Target: small CPxCG-related zinc finger protein from Natrialbaceae (the sequence may be one domain of it). MTARLEATTERLDALEGRQRQLERTVAAVAREAGLSVGSPCTRCDRSHTLVKSGLVYCPECGYRRTL
Binder, a 78-residue minibinder, as it stood at the start: SPDYLELVMNFVLKKKGKPVRIKIKQEVKDGLLKVSIYILEPGEKKPRVVVFIYDEKDVEDEDVEQAVADVVRSVLNN

Predicted structure:
Amino acid sequence: MTARLEATTERLDALEGRQRQLERTVAAVAREAGLSVGSPCTRCDRSHTLVKSGLVYCPECGYRRTL
Amino acid sequence: SPDYLELVMNFVLKKKGKPVRIKIKQEVKDGLLKVSIYILEPGEKKPRVVVFIYDEKDVEDEDVEQAVADVVRSVLNN
């Protein structure tokens, strides 16, 4: 049980690390296309936010804040 | 289940001023990593999916990153 739990935890950690790298990769590609991608929307969790002209907004749920 | 792991990320990006929805799913089961990229283009009713499958023990993060970058770049530029 403990060894199986530890192995699963290690696999999840690796997956989460790759997830963060992929997030950075998508943000970089989006920047090539003129988009500034922010963090995941804390309100709906259905999209990452976008940043434009001092505004952070979620294109999915409409949440927004000024910088 | 300890044998199945899944993580998902979602983006709504812009393609020529219109929203394109991208979901990227990582799934691990039975020693395989499956990376699925779902793309809903503006005006389309169903997403298309691009799938990459790797041996979990042999996969390098750089290979997955490049595959995802190529797909997303193609979506945004074409």

The interfaces described here were modelled and the effects on binding were predicted by scoring those models; nothing was measured.

The first design carried three mutations. Leucine 5 to tyrosine's neighbour in charge terms, lysine, was made in strand 1, where Leu5 had rested on the target's Arg11 and Leu12. Phenylalanine 11 to tyrosine was in the same strand, where Phe11 sat against the target's Glu23, Val26, Val37 and His48. Glutamate 65 to tyrosine was in helix 1, where Glu65 lay on the target's Gln21 and Leu22. Together they made a better predicted binder than the starting design, and all three were carried forward into a new parent. Tyr11 kept Val26, Val37 and His48, while Tyr65 covered Arg18 as well as Gln21 and Leu22. Lys5 made only slight contact with Thr8 and Leu15, and a salt bridge from the binder's Glu56 to the target's Arg11 was lost. A likely contributor is the broad aromatic ring of Tyr65, which offers more surface than a glutamate, but the three mutations were not separated.

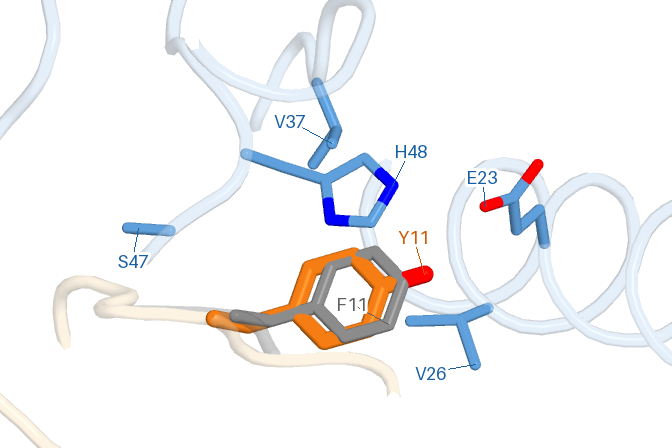
Phenylalanine 11 to tyrosine, with the old side chain in gray, the new one in orange and the target's Glu23, Val26, Val37, Ser47 and His48 in blue. Here and below, any dashes link polar atoms that lie close in one sampled model; only those that persist from model to model count as bonds in the text.

The second design changed asparagine 10 to leucine, glutamine 26 to phenylalanine and aspartate 61 to glutamine. In the parent, Asn10 lay against the target's Arg46 while its backbone bonded to His48. Gln26, in strand 2, touched Leu15, Arg18 and Leu22 and hydrogen-bonded to Arg18 and Gln19. Asp61, in helix 1, held a salt bridge with Arg18. The set was predicted to be strongly damaging, so the parent stayed as it was. The model no longer placed the binder reliably, leaving no new contacts to read. One probable factor is that glutamine has no charge to pair with Arg18.

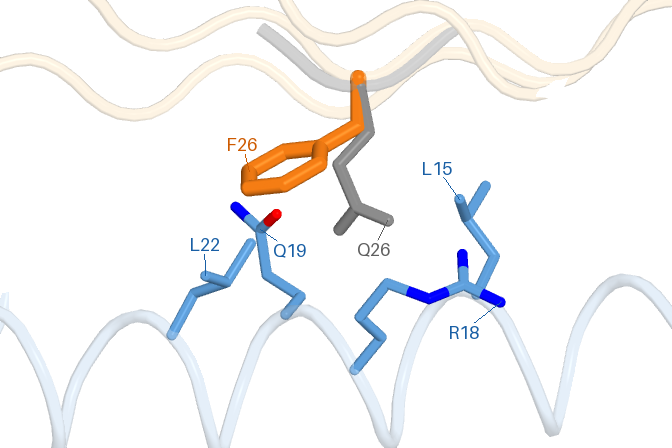
Glutamine 26 to phenylalanine, laid onto the earlier design's pose, with the target's Leu15, Arg18, Gln19 and Leu22.

The third design made two mutations in strand 1: tyrosine 11 to proline and leucine 13 to isoleucine. Tyr11 had been set against the target's Val26, Val37 and His48, and Leu13 against Leu35. This design ranked far lower than the parent, which was kept. Its binding pose was too uncertain to interpret. Proline is small and has no aromatic ring, so it probably could not fill the place of Tyr11; what the milder change at 13 did cannot be told from this pair.

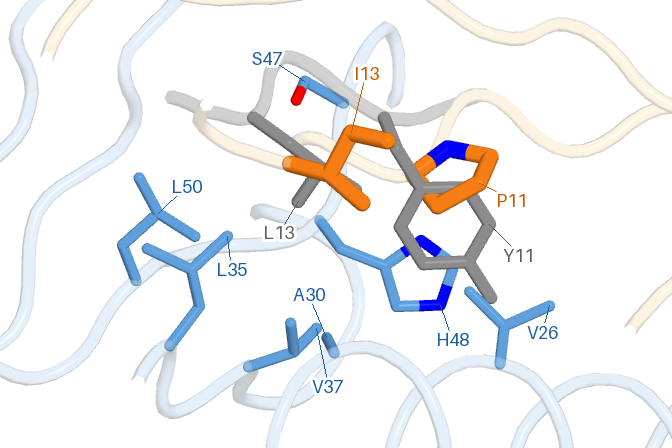
Tyrosine 11 to proline and leucine 13 to isoleucine, laid onto the earlier design's pose, with the target's Val26, Ala30, Leu35, Val37, Ser47, His48 and Leu50.

In the fourth design, methionine 9 to tyrosine replaced a strand 1 side chain lying on the target's Gln19, Leu22 and Glu23. Leucine 33 to aspartate altered a strand 3 residue that touched Arg18, and tyrosine 65 to serine altered the helix residue covering Arg18, Gln21 and Leu22. The prediction put this design far behind the parent, and none of the three was kept. No dependable interface came out of the model. Serine is much smaller than tyrosine, so the loss of surface at 65 may have contributed.

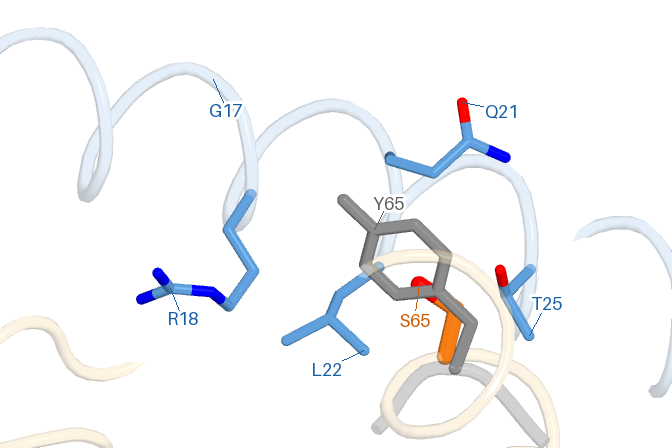
Tyrosine 65 to serine, laid onto the earlier design's pose, with the target's Gly17, Arg18, Gln21, Leu22 and Thr25.

The fifth design combined leucine 7 to tyrosine with glutamate 56 to arginine. Leu7, in strand 1, nestled against the target's Leu15, Glu16 and Gln19; Glu56, in a loop, made only light contact with Arg11. The pair was a poorer predicted binder, and the parent remained in place. Tyr7 reached the same three target residues, and Arg56 still only brushed Arg11. Nearby, however, the backbone hydrogen bond from the binder's Val8 to Gln19 disappeared, as did the contact between Gln26 and Leu22. The larger side chain at 7 may have disturbed its neighbours, though placing an arginine near the target's Arg11 also brings like charges together.

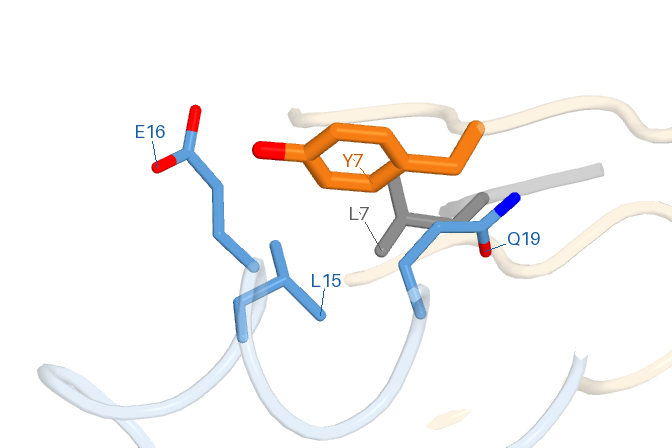
Leucine 7 to tyrosine, with the target's Leu15, Glu16 and Gln19.

The sixth design had leucine 7 to phenylalanine, alanine 69 to glutamate and arginine 73 to lysine. Leu7 had the contacts just described. Ala69, in helix 1, lightly touched the target's Thr25 and Val29, and Arg73, further along the helix, lay on Val29 and formed a salt bridge with Glu32. The combination was predicted to destabilize the complex severely, and the parent was retained. The modelled placement was not trustworthy enough to give new contacts. A charged glutamate beside the nonpolar Val29 is one plausible problem.

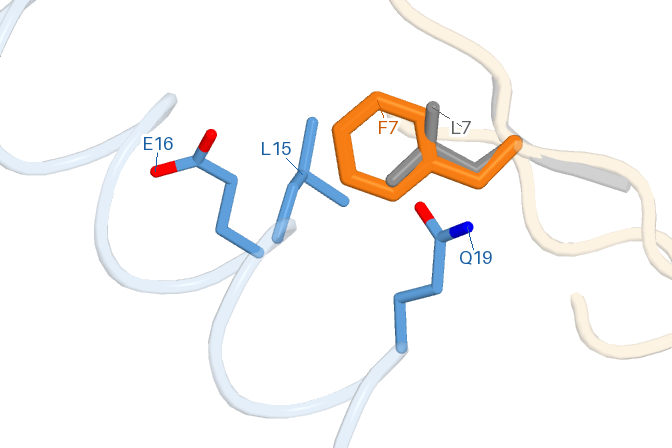
Leucine 7 to phenylalanine, with the target's Leu15, Glu16 and Gln19.

The seventh design changed leucine 7 to isoleucine, leucine 13 to methionine and leucine 76 to lysine. Leu7 and Leu13 had their usual partners, Leu15, Glu16 and Gln19 for the first and Leu35 for the second. Leu76, near the end of helix 1, rested on the target's Ala33. It came out far behind in the prediction, so the parent went on unchanged. The binder could not be positioned with confidence. Two of the swaps were between nonpolar residues, whereas Lys76 put a charge beside an alanine, which may have been the costlier step.

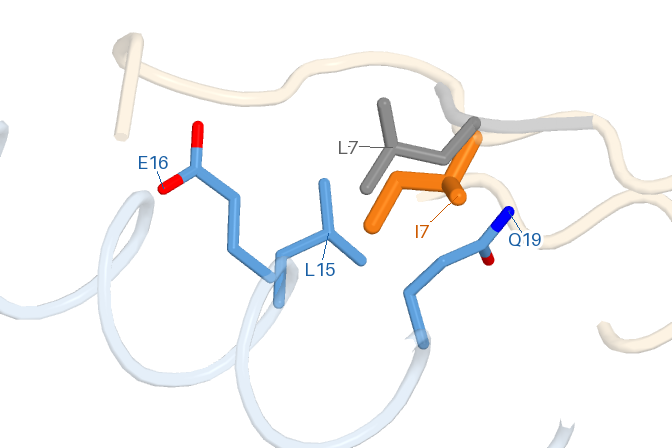
Leucine 7 to isoleucine, laid onto the earlier design's pose, with the target's Leu15, Glu16 and Gln19.

The eighth design paired methionine 9 to isoleucine with tyrosine 11 to phenylalanine, the latter restoring the starting residue. Met9 covered the target's Gln19, Leu22 and Glu23, and Tyr11 covered Val26, Val37 and His48. Against the parent, which was kept, this design ranked lower. Ile9 held on to Gln19 and Glu23 but lost Leu22; Phe11 held Val26 and His48, gained Ser47 and lost Val37. The backbone bond from Val8 to Gln19 was also gone, despite new contacts from Val72 and Leu76 in the helix. Isoleucine is shorter than methionine, which would fit the lost reach to Leu22.

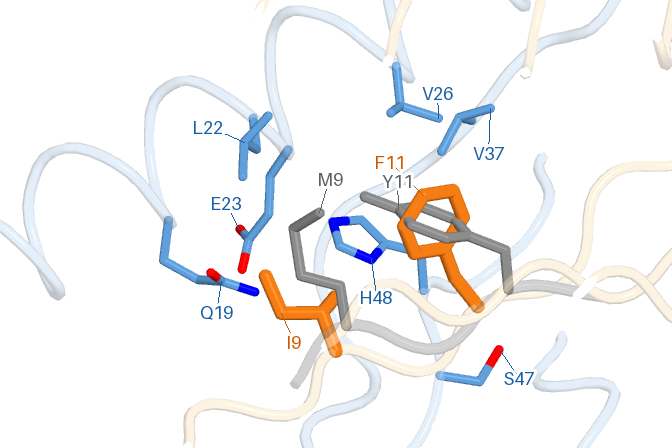
Tyrosine 11 to phenylalanine and methionine 9 to isoleucine, with the target's Gln19, Leu22, Glu23, Val26, Val37, Ser47 and His48.

The ninth design repeated methionine 9 to isoleucine, this time with leucine 76 to lysine. The old residues lay on Gln19, Leu22 and Glu23 and on Ala33 of the target, respectively. The pair was predicted to be highly damaging, and the parent held its place. The model gave no settled interface. Since the same change at 9 cost less in the previous design, the charge at 76 is a reasonable suspect, although the partner mutations differed and neither was tested alone.

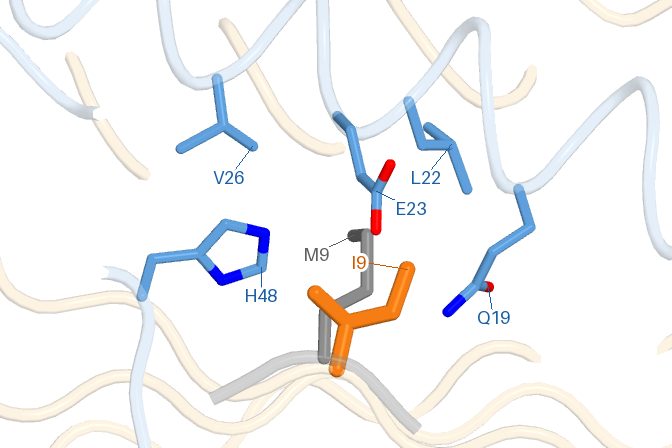
Methionine 9 to isoleucine, laid onto the earlier design's pose, with the target's Gln19, Leu22, Glu23, Val26 and His48.

The tenth design took lysine 5 back to leucine and tyrosine 65 to glutamate, the starting residues, and added lysine 14 to arginine. Lys5 had only slight contact with the target's Thr8 and Leu15, and Lys14, in strand 1, with Leu35; Tyr65 covered Arg18, Gln21 and Leu22. A far poorer predicted binder resulted, and the parent was left alone. Its contacts could not be assigned. Giving up the aromatic surface at 65 probably hurt, but the small contacts at 5 and 14 do not explain so large a drop.

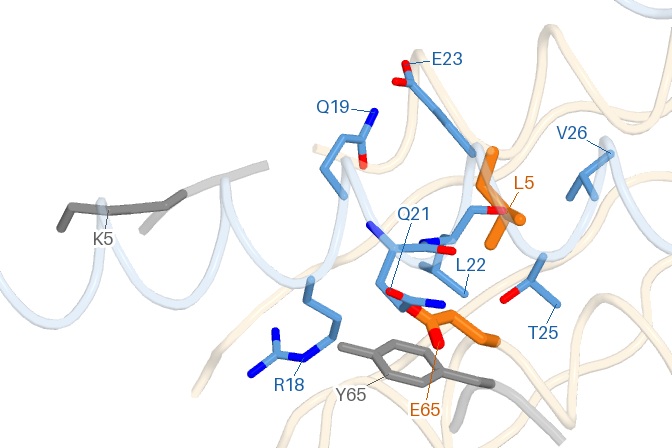
Tyrosine 65 to glutamate and lysine 5 to leucine, laid onto the earlier design's pose, with the target's Arg18, Gln19, Gln21, Leu22, Glu23, Thr25 and Val26.

The eleventh design altered helix 1 twice, with valine 68 to isoleucine and arginine 73 to glutamate. Val68 sat on the target's Leu22; Arg73 touched Val29 and paired with Glu32. This design fell far below the parent, which continued as before. Again the pose was unreliable. The charge reversal at 73 would set one glutamate against another, a likely source of repulsion.

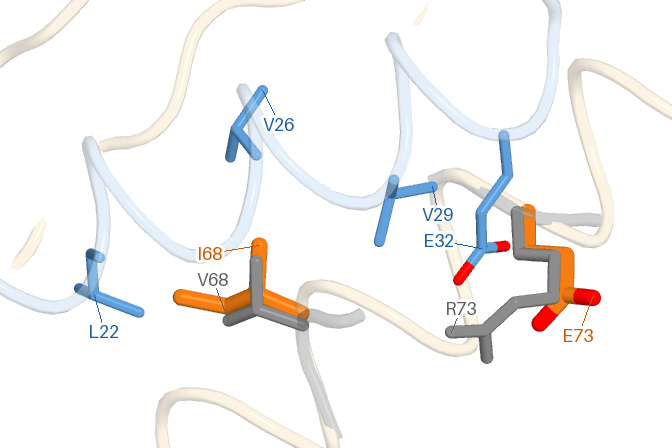
Valine 68 to isoleucine and arginine 73 to glutamate, laid onto the earlier design's pose, with the target's Leu22, Val26, Val29 and Glu32.

The twelfth design brought proline 2 to glycine, lysine 5 to glutamine and arginine 73 to leucine. Pro2, in the leading loop, had no lasting contact with the target, and Lys5 had only its light touch on Thr8 and Leu15. Arg73 again supplied the contact with Val29 and the salt bridge with Glu32. The prediction was strongly unfavorable, and the parent stood. No firm contacts could be read from the model. Leucine cannot form a salt bridge with Glu32, which may account for part of the loss.

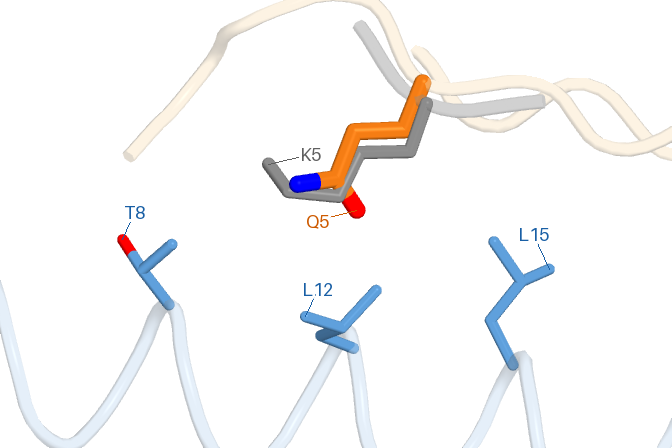
Lysine 5 to glutamine, laid onto the earlier design's pose, with the target's Thr8, Leu12 and Leu15.

The thirteenth design joined glutamine 26 to valine, tyrosine 65 to glutamate and arginine 73 to lysine. Gln26 had touched Leu15, Arg18 and Leu22 and bonded to Arg18 and Gln19; Tyr65 and Arg73 had the helix contacts given above. It was predicted to destabilize the complex relative to the parent, which was not replaced. This time the contacts were readable, and all three sites had thinned: Val26 only grazed Arg18 and Leu22, Glu65 grazed Gln21, Leu22 and Thr25, and Lys73 grazed Val29 and Glu32. A new salt bridge from the binder's Asp3 to the target's Arg11 did not make up for this. Valine's small, nonpolar side chain cannot supply the hydrogen bonds of glutamine.

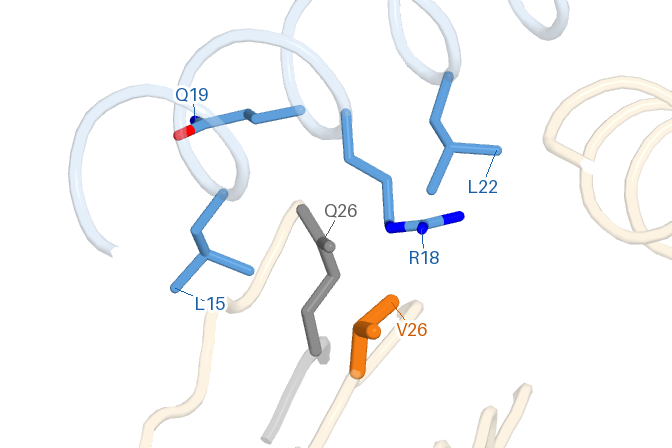
Glutamine 26 to valine, with the target's Leu15, Arg18, Gln19 and Leu22.

The fourteenth design had tyrosine 11 to histidine and arginine 73 to lysine. Tyr11 was set against the target's Val26, Val37 and His48, and Arg73 against Val29 and Glu32. It ranked far lower, leaving the parent in force. The model did not settle on a usable pose. Histidine's ring is smaller than tyrosine's and probably fills less of the space beside the two valines; lysine keeps the positive charge, so charge alone does not explain the result.

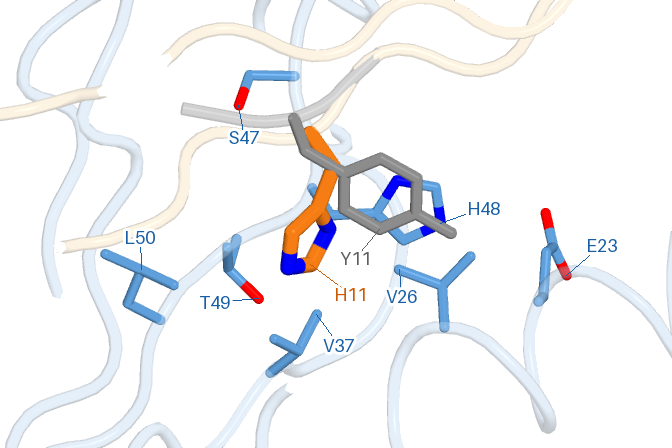
Tyrosine 11 to histidine, laid onto the earlier design's pose, with the target's Glu23, Val26, Val37, Ser47, His48, Thr49 and Leu50.

The fifteenth design changed lysine 14 to histidine and proline 19 to leucine. Lys14, in strand 1, had only brushed the target's Leu35, and Pro19, in strand 2, had no lasting contact. The pair was predicted to be advantageous, and both mutations were carried forward into a new parent. His14 now lay firmly on Leu35 and formed a hydrogen bond with the target's Tyr57, while Leu19 made slight contact with Pro59. The gain probably owes something to histidine, whose ring can both cover a nonpolar residue and hydrogen-bond, but the share of Leu19 is unknown.

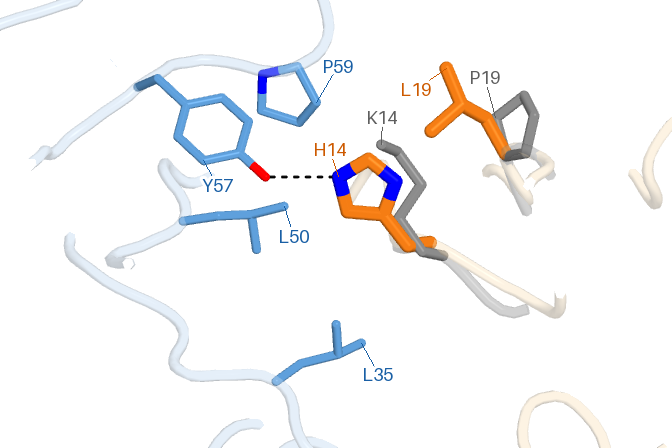
Lysine 14 to histidine and proline 19 to leucine, with the target's Leu35, Leu50, Tyr57 and Pro59.

The sixteenth design made valine 12 to isoleucine and histidine 14 to tyrosine, both in strand 1. In the new parent, Val12 touched the target's Ser47 and Pro59 and its backbone bonded to Ser47; His14 had the contacts with Leu35 and Tyr57. The outcome was a much poorer predicted binder, and the parent was kept. The interface could not be modelled with confidence. Both new side chains are larger, so crowding is possible, but the contacts do not settle it.

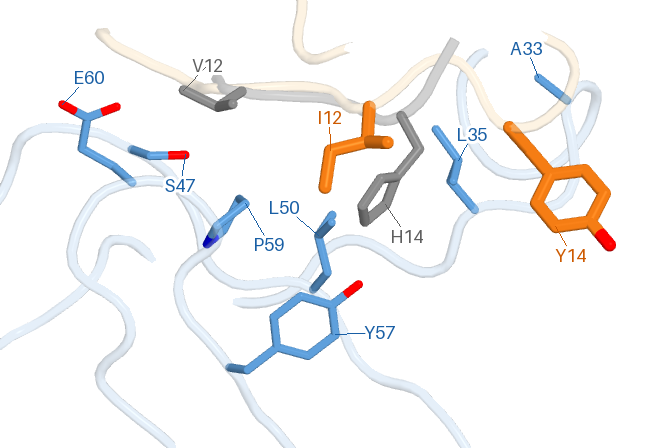
Valine 12 to isoleucine and histidine 14 to tyrosine, laid onto the earlier design's pose, with the target's Ala33, Leu35, Ser47, Leu50, Tyr57, Pro59 and Glu60.

The seventeenth design consisted of asparagine 10 to proline, glutamine 26 to glutamate and arginine 73 to histidine. Asn10 contributed its contact with Arg46 and its backbone bonds to His48. Gln26 now also had a side-chain hydrogen bond to the backbone of the target's Leu15, beside its links to Arg18 and Gln19, and Arg73 paired with Glu32. These mutations were predicted to be severely damaging together, and the parent was unchanged. The binder's position was left unresolved. Histidine is shorter than arginine and mostly uncharged, so a weaker hold on Glu32 is likely.

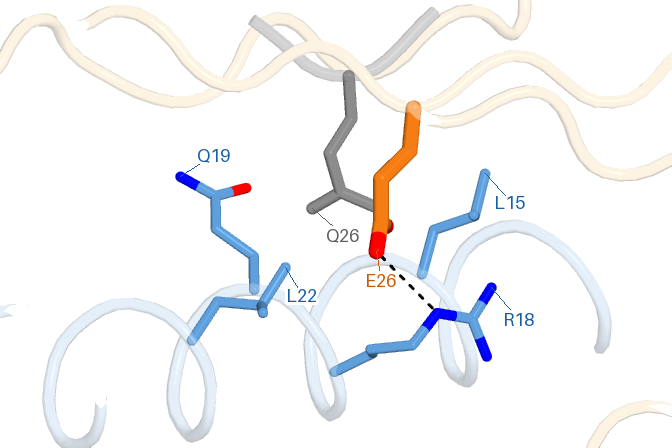
Glutamine 26 to glutamate, with the target's Leu15, Arg18, Gln19 and Leu22.

The eighteenth design put together leucine 7 to methionine, tyrosine 11 to isoleucine and valine 68 to aspartate. Leu7 lay on the target's Leu15, Glu16 and Gln19, Tyr11 on Val26, Val37 and His48, and Val68 on Leu22. It came out far behind the parent, which was retained. No reliable contacts remained to compare. An aspartate facing Leu22 sets a charge against a nonpolar side chain, a probable reason for at least some of the loss.

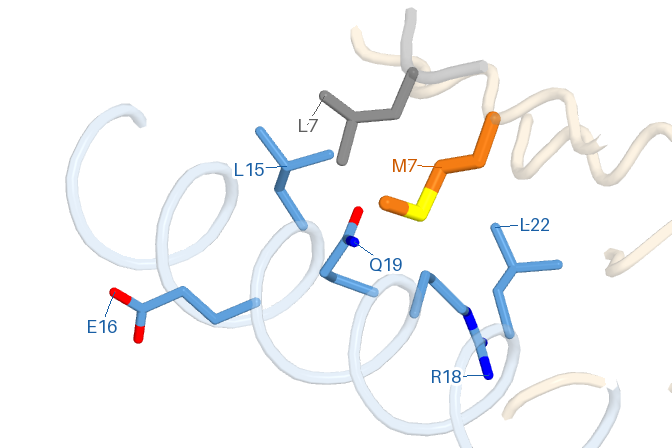
Leucine 7 to methionine, with the target's Leu15, Glu16, Arg18, Gln19 and Leu22.

The best design overall was therefore the fifteenth, which differs from the start by Lys5, Tyr11, His14, Leu19 and Tyr65 and is a far better predicted binder than the starting design.
Final binder: SPDYKELVMNYVLHKKGKLVRIKIKQEVKDGLLKVSIYILEPGEKKPRVVVFIYDEKDVEDEDVYQAVADVVRSVLNN

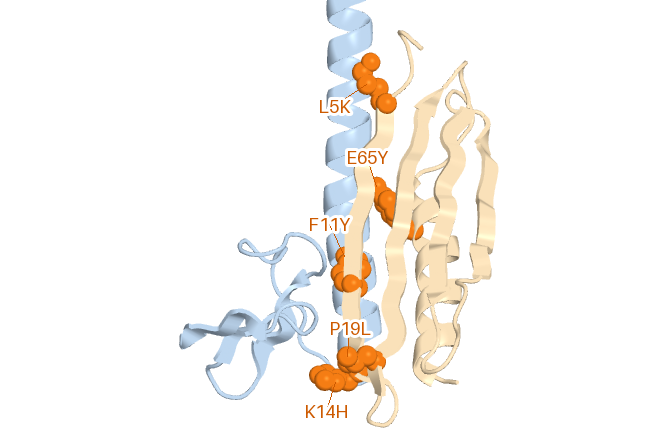
The whole final complex, with the target in pale blue, the binder in pale orange and the side chains that differ from the start as orange spheres.

For this target, the predictions favor a binder that lays strand 1 and helix 1 along the target's helical residues from Leu15 to Ala33, with strand 1 also reaching Leu35, His48 and Tyr57. In strand 1, they favor medium-sized nonpolar side chains at 7 and 9, leucine and methionine, and every replacement tried there was in a design that ranked lower. Position 11 is best served by tyrosine: phenylalanine, proline, histidine and isoleucine all appeared in poorer designs. Leucine at 13 and valine at 12 are also worth keeping, on thinner evidence. At 14, histidine suits the pairing of Leu35 with Tyr57, where arginine and tyrosine came in losing sets.

Glutamine at 26 matches the mixed surface of Leu15, Arg18, Gln19 and Leu22, and phenylalanine, valine and glutamate did not replace it successfully. In helix 1, the predictions favor a large aromatic residue at 65, a small nonpolar one at 68, arginine at 73 to meet Glu32, and a nonpolar one at 76. Even lysine at 73 appeared only in poorer designs, so a positive charge by itself may not be enough. Aspartate at 61 offers a fitting charge for Arg18.

The things to avoid are charges against the nonpolar patches around Leu22, Val29 and Ala33, loss of the negative charge facing Arg18 or the positive one facing Glu32, and shrinking the side chains at 11 and 65. Because every design changed at least two residues, these remain leanings for single positions, not isolated effects. The roles of Lys5 and Leu19 are the least certain, since both touch the target only lightly.